The target is a DUF1376 domain-containing protein from Pseudomonadota.

Target sequence: MFFRRRRKYNGAVAELLPEFGFDLEDAGVMKTLDVLDIAWQQGYSKHEAALFVGYLVYSGMHKAGEGRAADVRERIRAVQRGWVEDGVVRAELAEQFETRMDGALGSESRLPSSSPDTG

Starting nanobody, numbered sequentially along its chain: EVQLQASGGGLVQAGGSLRLSCAASGRPISDFVAAWFRQAPGKEREFVTAISRSGRYASYTDSVKGRFTISRDNAKNTVYLEMNSLKPEDTAVYYCATYEAGKAPLSPYEEDYDYWGQGTQVTVSS

In silico complex, binder last:
């Protein structure tokens, strides 16, 4: 039961990645699964986990000097704004993602702590 | 302050269908994440489904997936629950509830919901 719920979570997150203009193949399957293990343990919703994956993919593109990195970052920020406003992402968590992206371009994948009231 | 009025309950045979409505007044329903909870006699109130402000995203408890559909019409200031393939175990008082977006992501926890309607009774006979 627990492992079945987690597989459903991973699949649901993967379905959201195209909102950022990339898919699971772009993100890397094994890398994405590792990130989703962390997101699951932090209690992120599927939308919150998708944002975390998105920011980490952006970070990799930026470190590699990919020309599309800035466009991907702006796409992720636009999607994040809409998801916070739509009520599927905690505003506090979105602010933590923004702070990490702005303060440490190319930063590693250190997760913000989730709130105890995560749904 | 928003006031919520749930309606559309009744008696229906197993396998039947009902559509519940939750009408908002005082504030636009579009300000809120909205949800349906239900409480069977002698049981705790349980989460059924929630819908995002735009209606683009919804979450369902496992026992109702594929049978129930939440929707919203923000222009009519109303949230709906379409219930199909009803079973006797769906018998309960159904409550609609809302909270401000950004607090939680489609919360299944009743303590996150700030505004509650009075319930509407659904009774499914075998």
């Amino acid at each position: 039961m627990f492992f079945r719920r987690r597989r459903k979570y991973n699949g649901a997150v993967a379905e959201l990645l195209p909102e950022f203009g990339f898919d699971l193949e772009d993100a890397g399957v094994m890398k994405t699964l590792d990130v989703l293990d962390i997101a699951w343990q932090q209690g992120y919703s599927k939308h919150e986990a998708a944002l975390f994956v998105g920011y980490l993919v952006y970070s990799g593109m930026h470190k590699a000097g990919e020309g599309r990195a800035a466009d991907v970052r702006e796409r992720i920020r636009a999607v994040q704004r809409g998801w916070v406003e739509d009520g599927v992402v905690r505003a506090e968590l979105a602010e933590q993602f923004e702070t990490r992206m702005d303060g440490a371009l190319g930063s590693e994948s250190r997760l913000p702590s989730s709130s105890p009231d995560t749904g | 302050e928003v006031q919520l009025q749930a309606s559309g309950g009744g008696l229906v045979q197993a396998g039947g269908s009902l559509r519940l409505s939750c009408a908002a007044s005082g504030r636009p329903i579009s300000d809120f994440v909205a949800a349906w909870f239900r409480q069977a006699p002698g049981k705790e109130r349980e989460f059924v489904t929630a819908i995002s402000r735009s209606g683009r995203y919804a979450s369902y408890t496992d026992s109702v997936k594929g049978r129930f559909t939440i929707s919203r019409d923000n222009a009519k200031n109303t949230v709906y629950l379409e219930m199909n393939s009803l079973k006797p175990e769906d018998t309960a008082v159904y409550y609609c509830a809302t909270y401000e977006a950004g607090k939680a992501p489609l919360s299944p926890y009743e303590e996150d919901y700030d505004y509650w309607g009075q319930g509407t009774q659904v009774t499914v006979s075998s």

Every complex described here is a computed model, and every outcome is a prediction rather than a measurement.

What does Val33Trp + Ala101Val do to the binder? Val33 in CDR1 rests against the target's Gly87, while Ala101 in CDR3 grazes target residues Val84, Glu85 and Gly87. The calculation strongly disfavors this mutant, so the starting sequence remains the working design. No reliable binding arrangement emerges. Both side chains grow, which suggests crowding, though neither can be blamed individually.

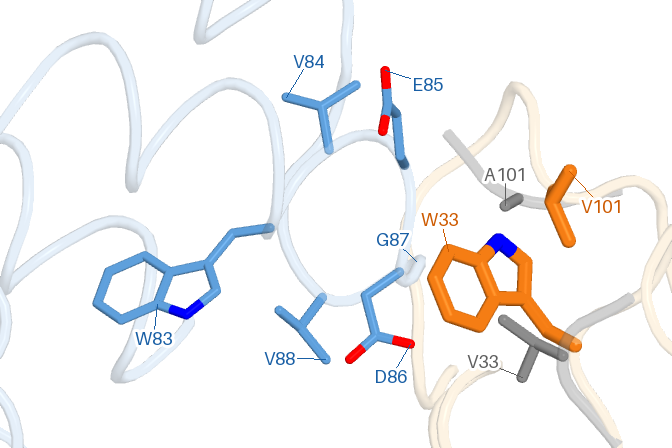
Val33Trp + Ala101Val placed on the starting pose beside target residues Trp83 to Val88, with old side chains gray, new ones orange and target residues blue. Only one of the repeated predictions is pictured each time, with dashes for its possible hydrogen bonds; a bond that most other predictions lack is treated as absent in the text.

How does Ser52Lys + Arg56Asn fare in CDR2? Ser52 hydrogen-bonds to the target's Asp86, and Arg56 forms a salt bridge with the target's Glu19. The pair is far inferior by the score and is dropped. The model cannot place it with confidence. Lysine may be too long for serine's niche, and neutral asparagine cannot form a salt bridge.

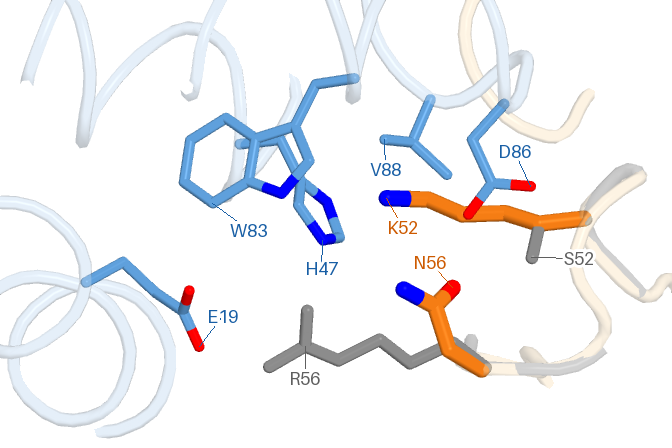
Ser52Lys + Arg56Asn overlaid on the starting pose near target Glu19 and Asp86.

What about Arg56Leu alone, replacing the arginine that pairs with target Glu19? The modelled interaction gets weaker, and arginine stays. Leucine only brushes the target's Asp86 and has no charge to offer Glu19, so the lost salt bridge is the likely cost.

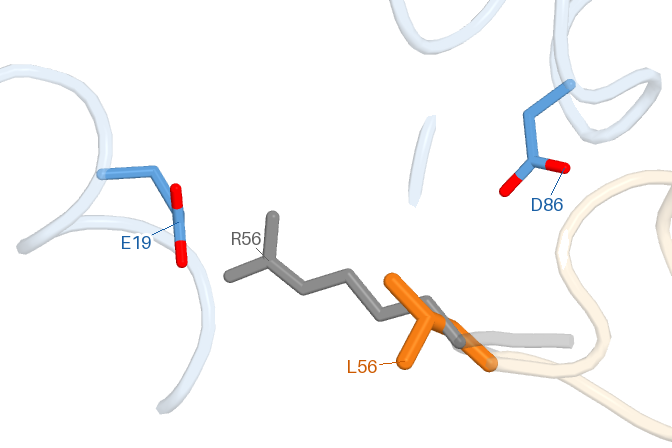
Arg56Leu with target Glu19 and Asp86.

What follows from Tyr57Trp? This CDR2 tyrosine lies against the target's His47 and Val88 and hydrogen-bonds to its Trp83. The substitution is predicted to strengthen binding and enters the working design. Tryptophan gives up the hydrogen bond but keeps His47 and Val88 and also reaches target Leu16 and Lys46. Its broader ring probably buries enough extra surface to repay the loss.

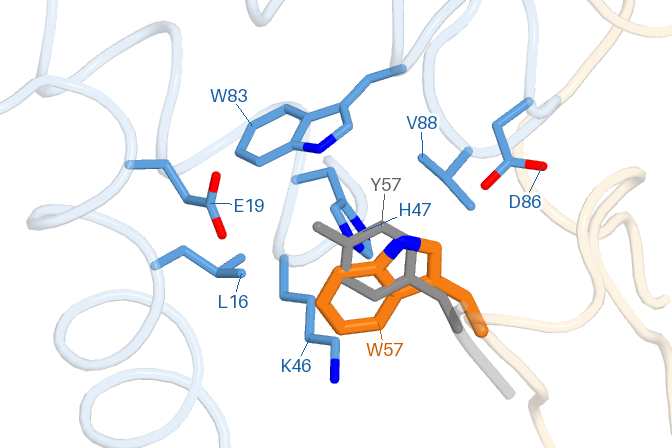
Tyr57Trp among target Leu16, Lys46, His47, Trp83 and Val88.

How does Trp57Tyr + Pro105Ser compare? It reverses the last change and replaces a CDR3 proline that nestles against target Ser45, Glu48, Val88 and Arg90. The mutant is about level by the score, so the working design keeps Trp57 and Pro105. Tyr57 regains its bond to Trp83, while Ser105 hydrogen-bonds to Ser45 and the backbone of Val88. These new serine bonds may offset the loss of tryptophan.

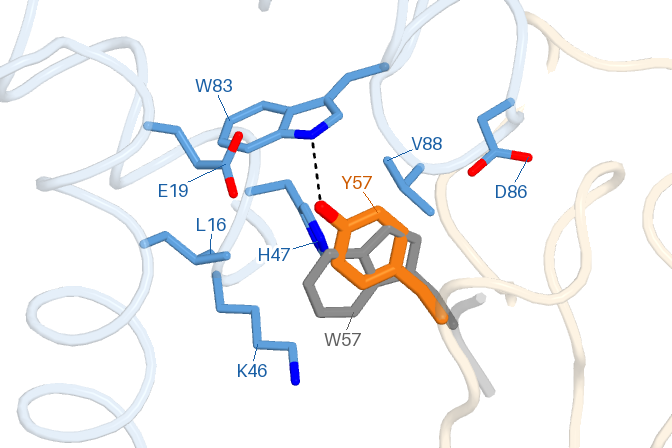
Trp57Tyr with target Leu16, Lys46, His47, Trp83 and Val88.

What is the effect of Gly102Ser? The backbone of this CDR3 glycine hydrogen-bonds to that of the target's Ala91. The modelled interaction gets much weaker, and glycine is retained. Ser102 makes no lasting target contact, and the binder's Val33 loses target Gly87, although its Pro105 picks up target Val89. Glycine may allow a loop shape that serine cannot easily adopt.

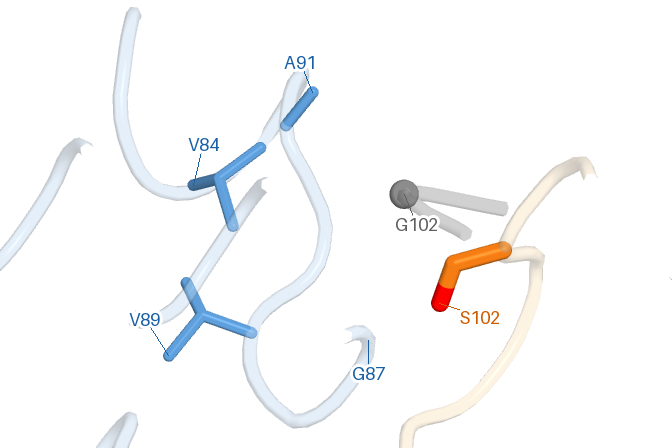
Gly102Ser near target Val84, Gly87, Val89 and Ala91.

What happens with Arg56Lys + Ala101Lys? Arg56 bridges to target Glu19, and Ala101 skims the target from Val84 to Gly87. This mutant is predicted to weaken binding greatly and is set aside. Lys56 loses the bridge despite keeping its charge, and Lys101 finds no stable partner. The binder's Val33, Arg53 and Gly102 also lose contacts, including the backbone bond to target Ala91. A long side chain at 101 may displace CDR3, but the substitutions' effects cannot be separated.

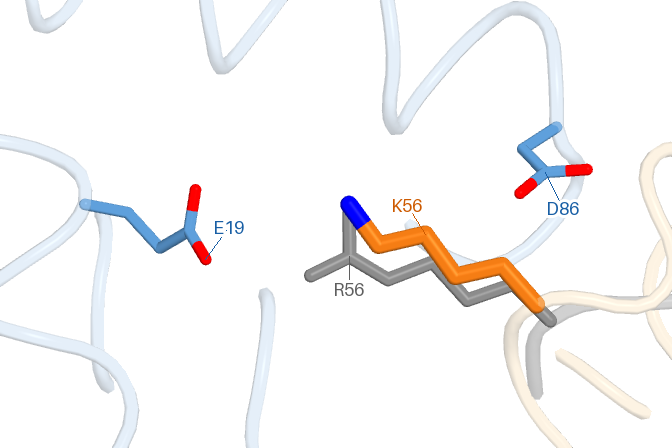
Arg56Lys with target Glu19 and Asp86.

Where does Arg53Lys + Leu106Met lead? Arg53 in CDR2 hydrogen-bonds to the backbone of target Glu85 and holds Asp86 through its own backbone. Leu106 in CDR3 touches target Val88 and shares a backbone bond with Gly87. The calculation heavily disfavors the pair, and neither is kept. Lys53 trades the Glu85 backbone bond for a salt bridge, while Met106 preserves leucine's contacts. Such modest changes do not explain so large a drop.

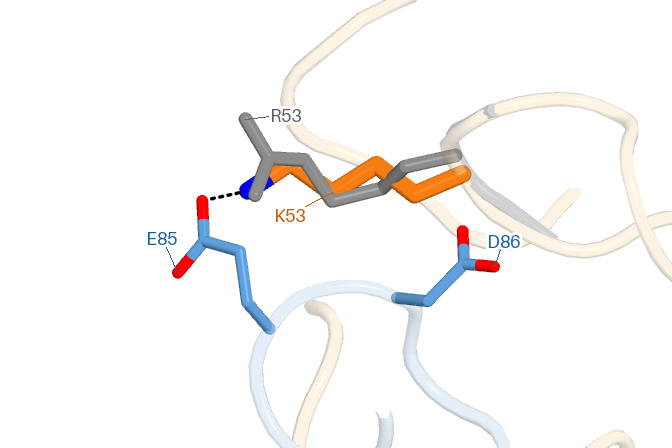
Arg53Lys beside target Glu85 and Asp86.

What does Ser52Asn do on its own, where serine sits against target Asp86 and hydrogen-bonds to it? It is far inferior by the score, so serine stays. The model finds no dependable pose. Asparagine can also donate hydrogen bonds, which suggests that size and geometry matter here as well as polarity.

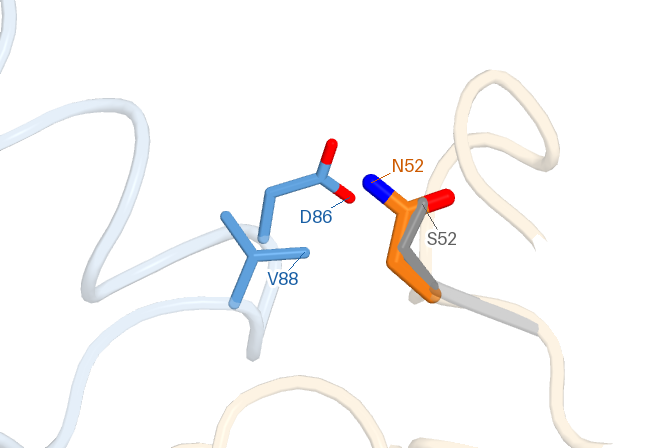
Ser52Asn set on the working design's pose beside target Asp86 and Val88.

How does Pro105Asn + Tyr109Asp turn out? Pro105 contacts target Ser45, Glu48, Val88 and Arg90, whereas Tyr109, also in CDR3, has no regular partner. The calculation favors this mutant, and both substitutions join the working design. Asn105 lets go of Val88, keeps the other contacts and adds a hydrogen bond to Glu48. The binder's Tyr99 now bonds to the backbone of target Gly87, its Leu106 loses its bond there, and its Ala101 settles against target Glu85. An amide plausibly suits this polar patch, although Asp109 could contribute indirectly.

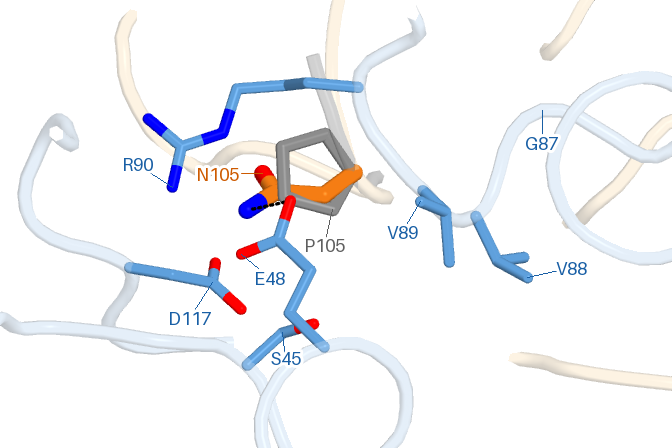
Pro105Asn with target Ser45, Glu48, Val88 and Arg90.

What comes of Ser52His + Ser59Leu? Ser52 bonds to target Asp86, while Ser59 in CDR2 has no persistent contact. Predicted binding weakens sharply, and the working design is unchanged. No convincing complex forms in the model. The histidine ring probably crowds Asp86, in line with the other replacements of Ser52, though Leu59 may share the blame.

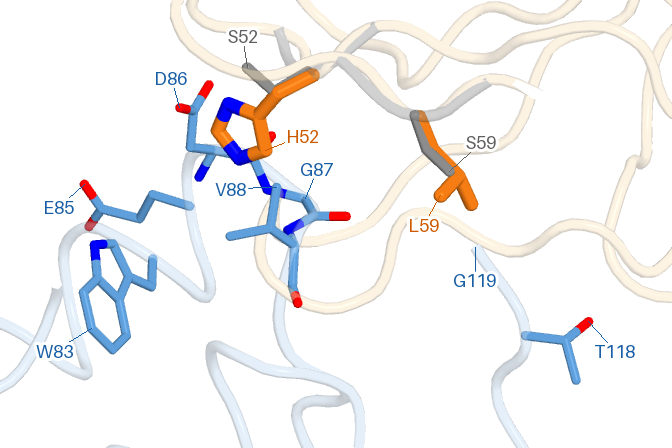
Ser52His + Ser59Leu overlaid on the working design's pose, with target Trp83, Asp86, Val88 and Thr118.

And Ser59Arg + Ala104Ser? Ser59 has no fixed partner, and Ala104 in CDR3 lightly brushes the target from Gly87 to Arg90. This mutant is superior by the score and becomes the working design. Arg59 still makes no sustained contact, and Ser104 brushes the same stretch, so the contacts leave the gain unexplained.

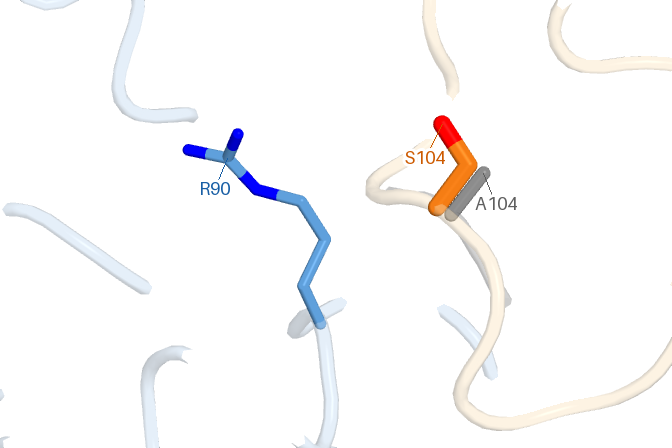
Ala104Ser beside target Arg90.

How does the interface respond to Ser52Arg, which puts a positive charge in place of the hydroxyl bonded to target Asp86? The modelled interaction gets far weaker, and the substitution is discarded. The binder has no trustworthy placement. Arginine's bulk seems to outweigh any attraction to the aspartate.

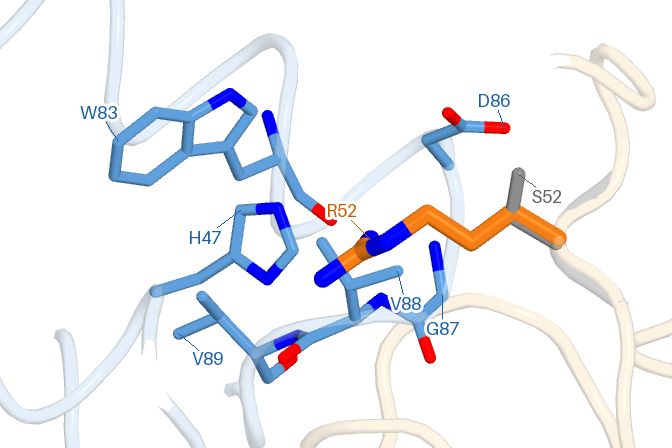
Ser52Arg placed on the working design's pose among target His47, Trp83, Asp86 and Val88.

What does Trp57Met + Ala101Trp bring? Trp57 covers target Leu16, Lys46, His47 and Val88, and Ala101 leans on target Glu85. The mutant is strongly disfavored by the calculation and is not carried forward. Its position on the target is uncertain. Removing a broad ring at 57, forcing one in at 101, or both could be responsible.

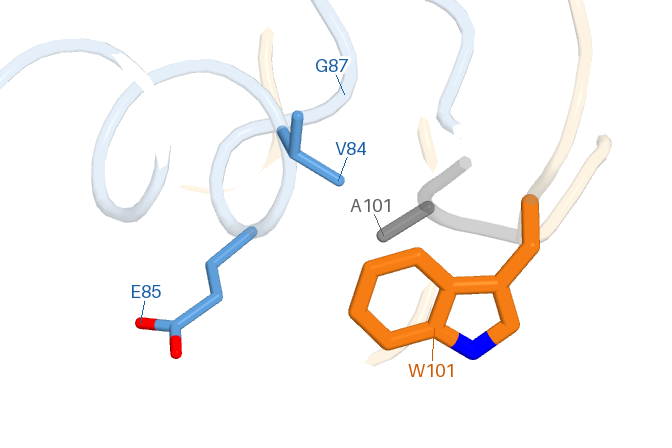
Ala101Trp set on the working design's pose near target Val84, Glu85 and Gly87.

What results from Arg53Tyr + Asn105Asp? Arg53 hydrogen-bonds to target Glu85 and Asp86, while Asn105 touches target Ser45 and bonds to Glu48. The pair is predicted to weaken binding severely, so both old residues stay. The model yields no reliable pose. Aspartate would put a negative charge beside Glu48 and remove a hydrogen-bond donor, though losing Arg53 may matter as much.

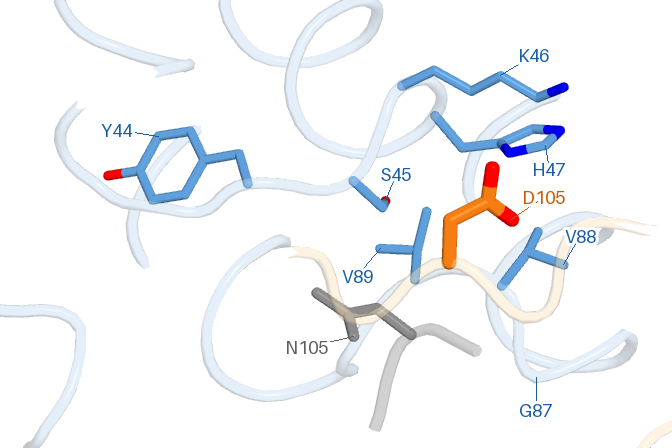
Asn105Asp with target Tyr44 to His47 and Gly87 to Val89.

What difference does Ser54Asn make? This CDR2 serine hydrogen-bonds to target Asp86 through both its backbone and its side chain. The mutant is far inferior by the score, and serine is kept. Asn54 retains only the backbone bond, probably because its longer side chain cannot meet the carboxylate as the hydroxyl does.

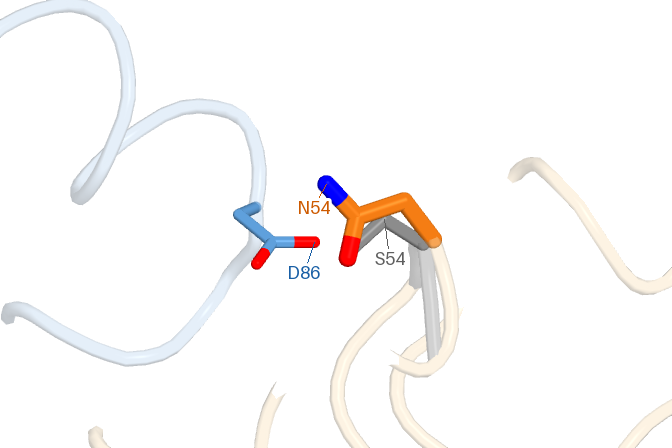
Ser54Asn beside target Asp86.

The best design overall carries Tyr57Trp + Ser59Arg + Ala104Ser + Pro105Asn + Tyr109Asp. It is far superior to the start by the score, and its interface is modelled with confidence, although the binder's framework Lys65 lies near the like-charged target Lys8.

Final sequence: EVQLQASGGGLVQAGGSLRLSCAASGRPISDFVAAWFRQAPGKEREFVTAISRSGRWARYTDSVKGRFTISRDNAKNTVYLEMNSLKPEDTAVYYCATYEAGKSNLSPDEEDYDYWGQGTQVTVSS

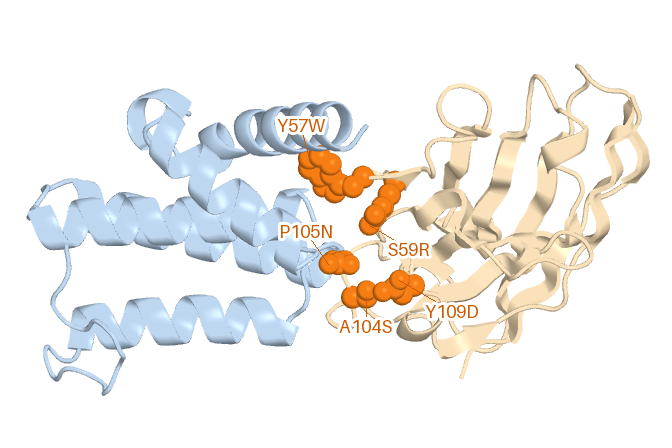
The whole final complex, with the target pale blue, the binder pale orange and side chains that differ from the start as orange spheres.

The predictions favor a binder that surrounds the target's Asp86 with hydrogen bonds, using the small hydroxyl side chains of Ser52 and Ser54 and the backbone of Arg53. They also favor a broad aromatic ring at binder position 57, spanning target Leu16, Lys46, His47 and Val88. Arginine is preferred to leucine at 56, although its salt bridge is not among the final model's contacts.

In CDR3, the calculation prefers glycine at 102 for the backbone bond to target Ala91, and appears to suit alanine at 101 and a neutral polar side chain at 105, facing target Ser45 and Glu48. Asn105 + Asp109 and Arg59 + Ser104 are supported only as pairs. The clearest things to avoid are larger side chains at binder positions 52, 54 and 102. Paired substitutions also caution against bulk at 33 and 101, replacing Arg53, and a negative charge at 105.